# Changing a nanobody against a streptococcal MarR regulator

The target is a MarR family transcriptional regulator from Streptococcus, possibly a single domain of it.

Target: MKEFYLLYYLNLAQEKSLRQIDLPDKLHLSPSAVSRMVARLEEKNCGLLSRRCCDQDRRASFICLTDEGQTTLAYLQKAVEERLETGLDFLI

Starting nanobody, numbered sequentially: QVKLEESGGGSVQAGGSLRLSCAASGHTYSRYIMGWFRQVPGKEREGVARIYSGNGITWYADSVRDRFTISQDNAKNTVYLQMNSLKLEDTAIYYCTLLSVDLDAESLFSSVWGQGTQVTVSS

Structure prediction before any mutation:
């Protein structure tokens, strides 16, 4: 679920990007846990995030949601919404 | 264990067509995404096309949009990539992928990759 929230926060951000240094507090994870999660979602496993979508002059601190990542987030959000409509335990 | 069996690669002249197939067997996640990445040697992989289980939503890279079509058969064990109007820059190794998007499992965003299929487009 932390991966879902990472994609969700990126989608809300300006330019679909956030600094990696800001993610531990948003996700309630250690910096090392964030680094491992980002690496898994960026590269050969998923392609949902990228550091290359940031053609800014800054050093490699930004994480960006790819177009594929946006499509995947929309699919996941629909699945979450369907659970909320049918899984009443969440509504307490 | 999910196993991906790929087929359909080969050589074709520019402007021609090829159809890739990928069959999944073994354990299948309750929600998953199938599709292809491609890699030109010396370059990074790029996503090509994906199809989302259940509702059949598709995604395409801009470089292949309107030329490639991803589809799945009724059993949803096999996906196809129809590649039309092939160009020299489409030459690459094409990897079938399966990505878990199961919200209930610790396997969210777990991926399986095929061995790759060479596609060569010549002038």
């Amino acid at each position: 679920m932390k991966e879902f929230y990472l994609l969700y926060y990126l989608n809300l951000a300006q330019e679909k990007s956030l600094r990696q240094i800001d993610l531990p507090d948003k996700l309630h994870l250690s910096p090392s846990a964030v680094s491992r999660m980002v690496a898994r979602l960026e590269e050969k496993n998923c392609g949902l995030l990228s550091r290359r979508c940031c053609d800014q002059d800054r050093r490699a601190s930004f994480i960006c949601l790819t177009d594929e990542g946006q499509t995947t987030l929309a699919y996941l959000q629909k699945a979450v919404e369907e659970r909320l409509e049918t899984g009443l335990d969440f509504l307490i | 264990q999910v196993k991906l069996e790929e087929s359909g690669g080969g050589s074709v002249q520019a402007g021609g067509s090829l159809r890739l197939s990928c069959a999944a067997s073994g354990h299948t996640y309750s929600r998953y995404i199938m599709g292809w990445f491609r890699q030109v040697p010396g370059k990074e992989r790029e996503g090509v096309a994906r199809i989302y289980s259940g509702n059949g939503i598709t995604w395409y890279a801009d470089s292949v949009r309107d030329r490639f079509t991803i589809s799945q058969d009724n059993a949803k064990n096999t996906v196809y990539l129809q590649m039309n109007s092939l160009k020299l820059e489409d030459t690459a190794i094409y990897y079938c992928t399966l990505l878990s998007v199961d919200l209930d499992a610790e396997s969210l965003f777990s991926s399986v990759w095929g061995q790759g299929t060479q596609v060569t487009v010549s002038s």

All structures and outcomes here are computed predictions, not assay measurements.

## D104S + S111Y

Problem: What happens when CDR3 loses an acid and gains an aromatic ring?

Solution: The mutant ranks about level with the starting design, which remains the reference. Position 104 trades its salt bridge to the target's Arg83 for a hydrogen bond. Position 111 gives up a hydrogen bond to the target's Asn45 and rests against Arg40 and Cys46. The gains and losses may cancel.

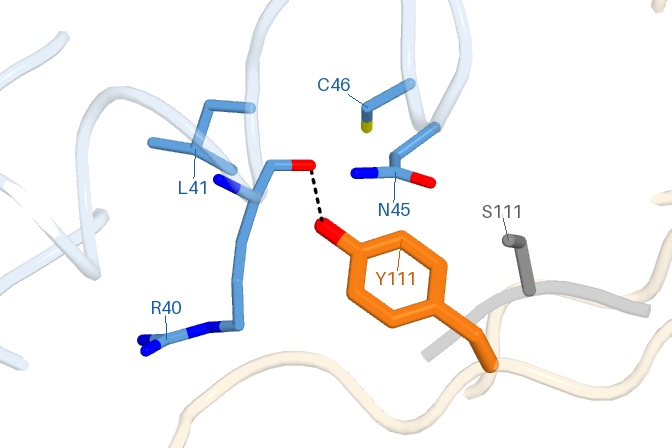
S111Y beside the target's Arg40, Asn45 and Cys46, with the old side chain gray, the new one orange and target residues blue. Only one of the repeated predictions is pictured each time, with dashes for its possible hydrogen bonds; the text goes by what most predictions agree on, which may be fewer bonds.

## S107N

Problem: How does a longer polar side chain fare at this CDR3 position?

Solution: S107N outperforms the reference in silico and replaces it. Serine has no consistent partner, whereas asparagine lies against the target's Arg40, probably thanks to its extra reach. Next door, the nanobody's Leu108 gains contact with the target's Phe4.

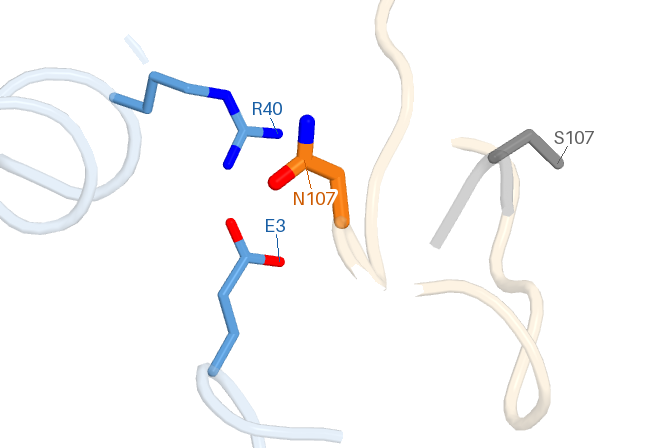
S107N near the target's Glu3 and Arg40, with the old binder overlaid on the new pose.

## E106P

Problem: What does proline do in place of a CDR3 glutamate?

Solution: It ranks better, and this mutant becomes the reference. Both residues only graze the target's Met1, so contacts do not explain the gain. Proline restricts the backbone and may hold the loop in a useful shape.

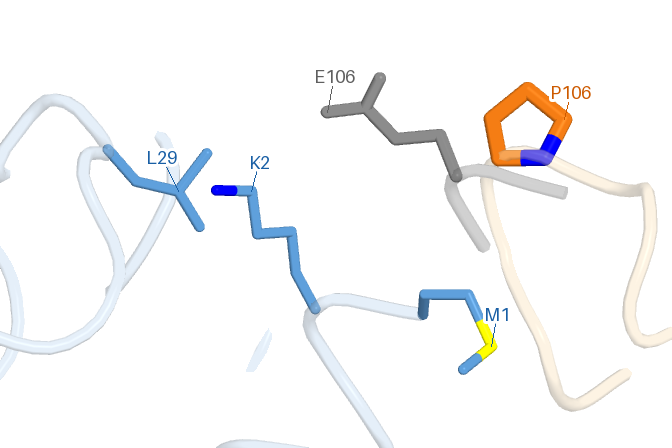
E106P with the target's Met1, Lys2 and Leu29.

## L108G + S111Y

Problem: What if CDR3 sheds one side chain and enlarges another?

Solution: The pair scores far below the reference, and no reliable binding arrangement emerges. In the reference, Leu108 nestles against the target's Glu3 and Phe4, while Ser111 only brushes Asn45 and Cys46. Since S111Y appeared earlier in a neutral pair, suspicion falls on glycine, which removes hydrophobic surface and loosens the backbone.

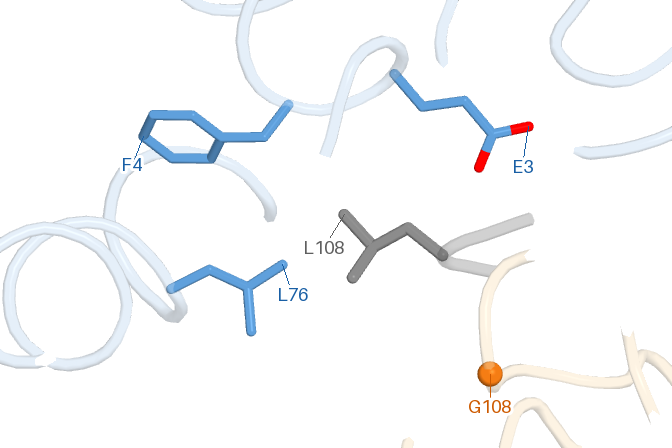
L108G by the target's Glu3, Phe4 and Leu76, with the mutant overlaid on the reference pose.

## R31L

Problem: How does leucine compare with arginine in CDR1?

Solution: R31L ranks far worse, and the complex can no longer be modelled with confidence. Arg31 only skims the target's Tyr75, Leu76 and Ala79, too little to explain such a drop. Its charge or length may matter in ways these contacts miss.

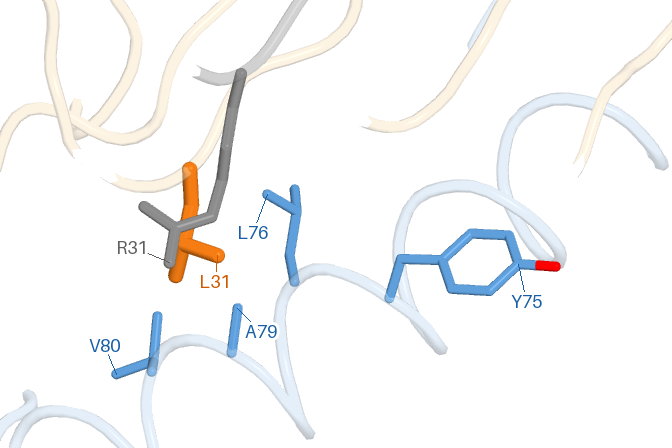
R31L with the target's Tyr75, Leu76, Ala79 and Val80.

## N55D + S111F

Problem: What comes of an acid in CDR2 together with phenylalanine in CDR3?

Solution: This mutant underperforms in silico. Position 55 goes from brushing the target's Tyr75 to a salt bridge with Lys78, and Phe111 settles against the target's Arg40 and Cys46. Meanwhile, the nanobody's Arg45 loses its hydrogen bond to the target's Lys44 backbone, and Phe109 loses touch with the target's Glu3. The new contacts apparently fail to compensate, though neither change can be singled out.

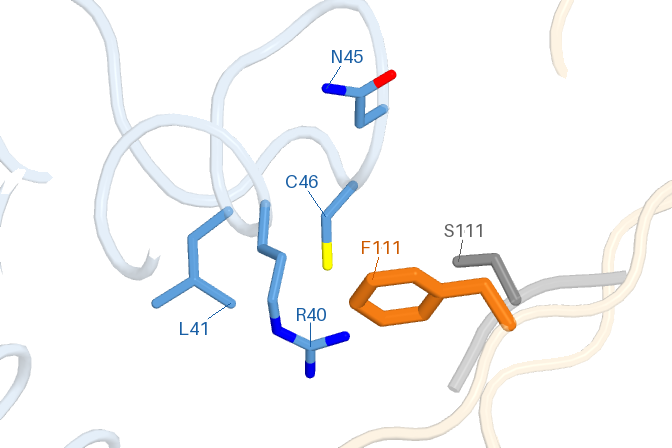
S111F with the target's Arg40, Leu41, Asn45 and Cys46.

## L103N + L108G

Problem: How does CDR3 respond when two leucines become asparagine and glycine?

Solution: The result ranks worse than the reference. Leu103 leans on the target's Ala79 and Arg83, but asparagine merely grazes Met1. Gly108 loses Leu108's packing against the target's Glu3 and Phe4, along with its backbone hydrogen bond to Glu3. The salt bridge from Asp104 to the target's Arg83 also goes, suggesting that the leucines help seat the whole loop.

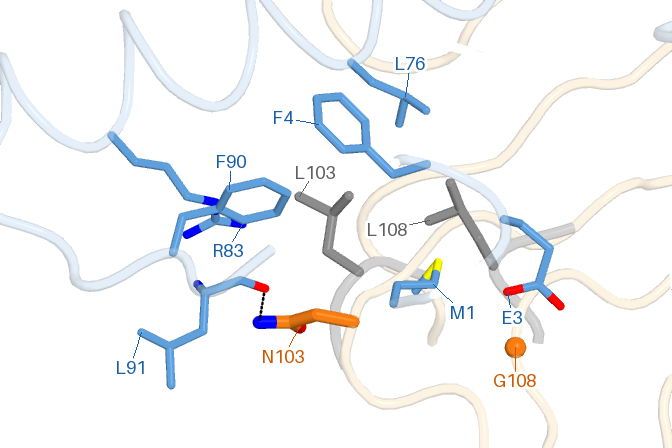
L103N + L108G with target residues including Met1, Glu3, Phe4 and Arg83.

## A105L + P106S

Problem: What is the effect of leucine and serine at these adjacent CDR3 positions?

Solution: Together they score far below the reference. The old residues scarcely reach the target's Met1, and the new ones have no regular partner. Further along, Asn107 leaves the target's Arg40, and Leu108 loses its backbone bond to the target's Glu3. This fits a role for proline in shaping the loop, although A105L could also contribute.

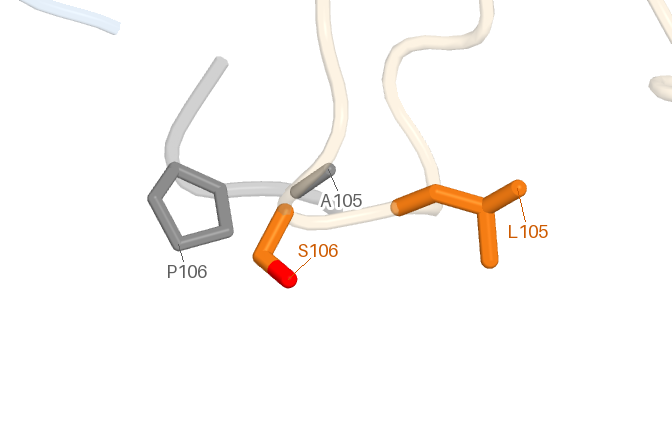
A105L + P106S, with no target residue close enough to be drawn.

## I33P

Problem: How does proline fare in CDR1?

Solution: I33P underperforms in silico. Like isoleucine, proline sits against the target's Tyr75, but the nanobody's Ser53 loses both its side-chain and backbone hydrogen bonds to that tyrosine. The constrained backbone may disturb how neighboring CDR2 is positioned.

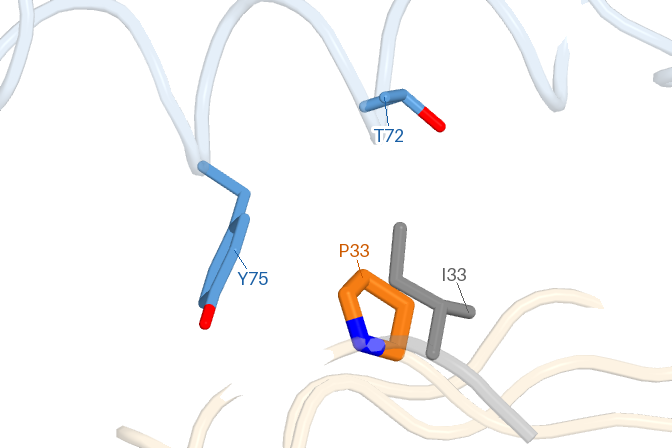
I33P with the target's Thr72 and Tyr75.

## Y32F + L103V

Problem: What follows from trimming a hydroxyl in CDR1 and shortening a leucine in CDR3?

Solution: The mutant ranks far worse. Position 32 brushes the target's Tyr75 either way. Val103 keeps contact with the target's Arg83 but loses Ala79, and the nanobody's Arg45 loses its bond to the target's Lys44 backbone. Valine may be too short, but this pair cannot establish that.

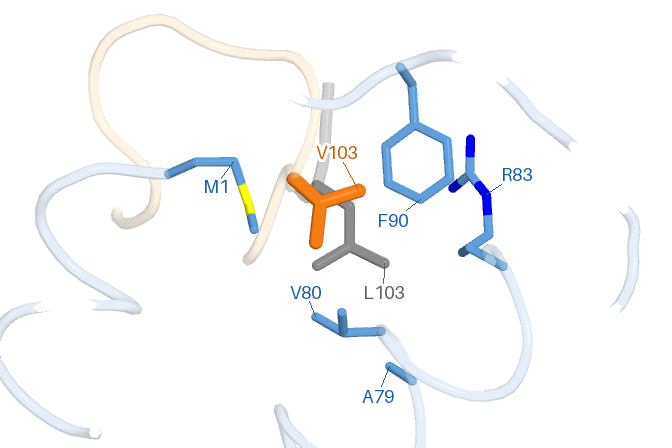
L103V with target residues including Ala79, Val80 and Arg83.

## S53Y + S111R

Problem: What happens when serines in CDR2 and CDR3 become tyrosine and arginine?

Solution: This pair scores above the reference and takes its place. Tyr53 keeps the backbone hydrogen bond to the target's Tyr75 but drops serine's side-chain bond. Where Ser111 made only glancing contact, arginine lies along the target's Cys46, hydrogen-bonds to its backbone and forms a salt bridge with Glu68.

The nanobody's Arg50 gives up its own bond to that backbone and engages the target's Asp67 and Thr71. A long, positive side chain plausibly suits this acidic patch, but neither change is tested alone.

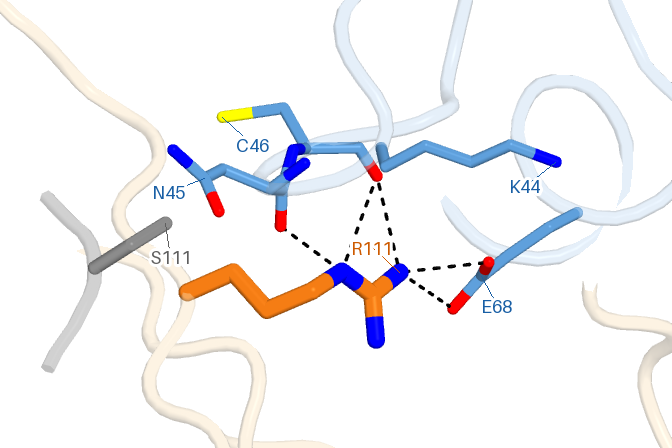
S111R with the target's Lys44, Asn45, Cys46 and Glu68.

## F109S

Problem: How does a small polar residue compare with CDR3's phenylalanine?

Solution: F109S falls far below the reference in the ranking. Phe109 fills a largely hydrophobic pocket lined by the target's Glu3, Leu7, Leu41, Leu48, Thr72 and Leu76. Serine keeps only the backbone hydrogen bond to the target's Arg40, presumably leaving the pocket unfilled.

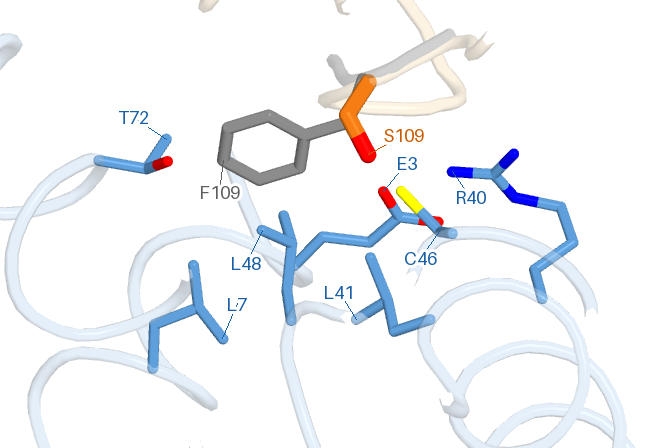
F109S with target residues including Leu7, Arg40, Leu41 and Leu48.

## F109W

Problem: What about a larger aromatic ring at the same position?

Solution: Tryptophan ranks far worse than phenylalanine. It keeps all the old contacts and adds the target's Phe4, so lost contacts cannot explain the result. The bulkier ring may strain the fit.

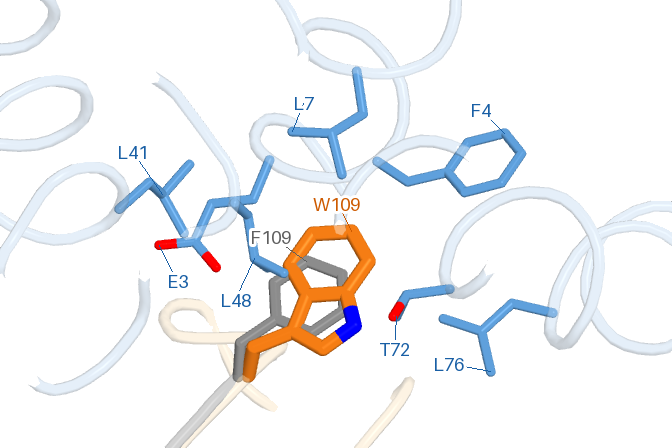
F109W with target residues including Phe4, Leu7, Leu41 and Leu76.

## L103D + F109L

Problem: How do aspartate and leucine fare at these two CDR3 positions?

Solution: In silico, the mutant underperforms by a wide margin. Leu109 retains the backbone bond to the target's Arg40 but none of the pocket packing. Asp103 loses leucine's hold on the target's Ala79 and Val80 and hardly meets Arg83, despite their opposite charges. Asp104 also loses its salt bridge to that arginine. Either change could be costly.

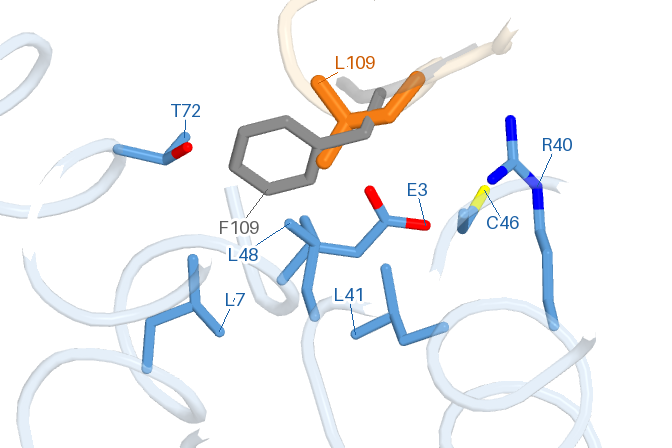
F109L with target residues including Leu7, Arg40, Leu41 and Leu48.

## F109A

Problem: What if position 109 carries just a methyl group?

Solution: F109A scores below the reference. Alanine leaves most of the pocket empty, only skimming the target's Glu3, Cys46 and Leu48. The contacts do not show why this costs less than serine or tryptophan, but all the replacements suggest a site that prefers phenylalanine's shape.

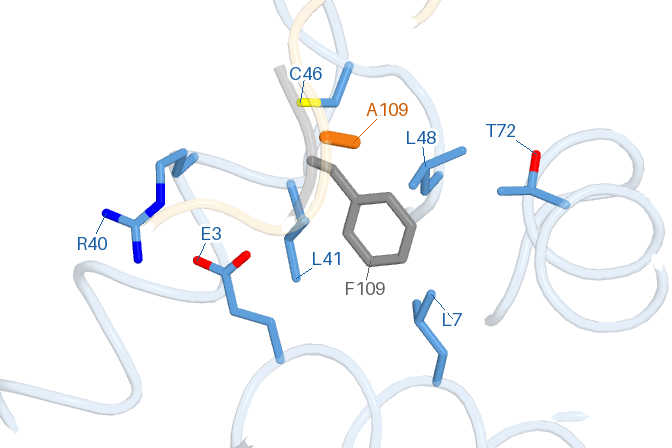
F109A with target residues including Glu3, Cys46 and Leu48.

## Y32F

Problem: What does removing this CDR1 hydroxyl do on its own?

Solution: The mutant ranks about the same, so the reference stays. Position 32 hydrogen-bonds to the target's Tyr75 through its backbone, which phenylalanine does too. This points to L103V as the liability in the earlier pair, although the reference has since changed.

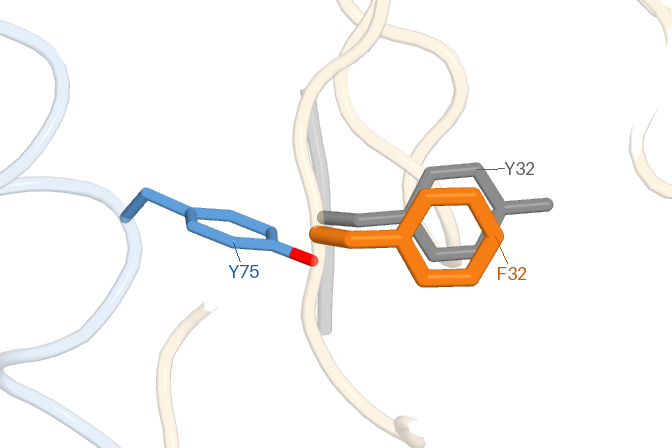
Y32F with the target's Tyr75.

## Y52W + V101Y

Problem: What is the effect of larger side chains in both CDR2 and CDR3?

Solution: The pair scores far below the reference. Trp52 still rests on the target's Thr71 and Tyr75 but loses tyrosine's hydrogen bond to Thr71. Tyr101 keeps valine's contact with the target's Leu76 and adds Tyr75. The nanobody's Arg50 and Trp59 both lose their links to the target's Asp67, so the added bulk may disrupt this polar network.

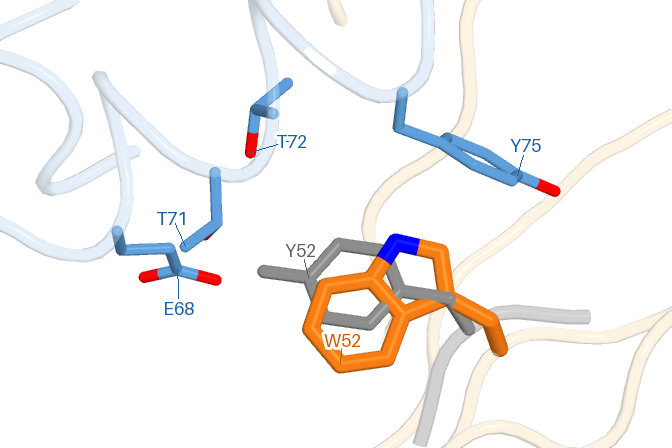
Y52W with the target's Glu68, Thr71, Thr72 and Tyr75.

## S53Y + E106P + S107N + S111R

The best design carries these changes and ranks far better than the start, with moderate confidence in its predicted interface.

Final nanobody: QVKLEESGGGSVQAGGSLRLSCAASGHTYSRYIMGWFRQVPGKEREGVARIYYGNGITWYADSVRDRFTISQDNAKNTVYLQMNSLKLEDTAIYYCTLLSVDLDAPNLFSRVWGQGTQVTVSS

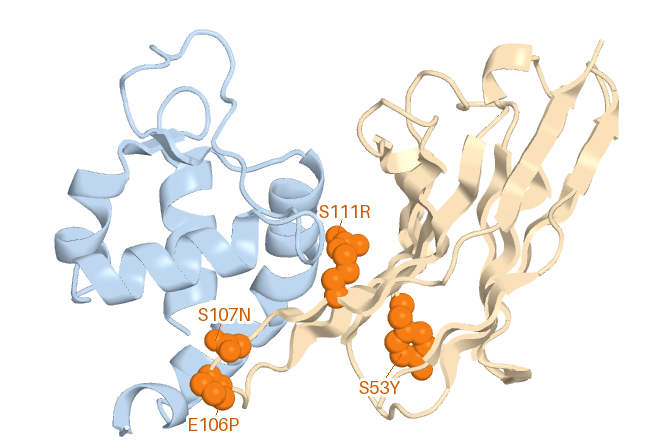
The final complex, with the target pale blue, the nanobody pale orange and side chains that differ from the start as orange spheres.

## What this target wants from a binder

The predictions favor a hydrophobic core supplied by CDR3: Phe109 in the target's leucine-lined pocket, Leu108 against its Phe4, and Leu103 along its Ala79, Val80 and Arg83. They also favor Asn107 reaching the target's Arg40, and Pro106, probably for loop shape.

Around that core, the preferred design uses Arg111, introduced alongside Tyr53, and Arg50 to meet the target's acidic Glu68 and Asp67. Tyr52 hydrogen-bonds to the target's Thr71, while Arg31 and Ile33 rest against its Tyr75. Position 32 accepts tyrosine or phenylalanine.

The predictions argue against resizing Phe109, putting leucine at 31 or proline at 33, and enlarging 52 and 101 together. Shortening Leu103 or Leu108, or making Leu103 polar, also looks unfavorable, though those changes are only tested in pairs.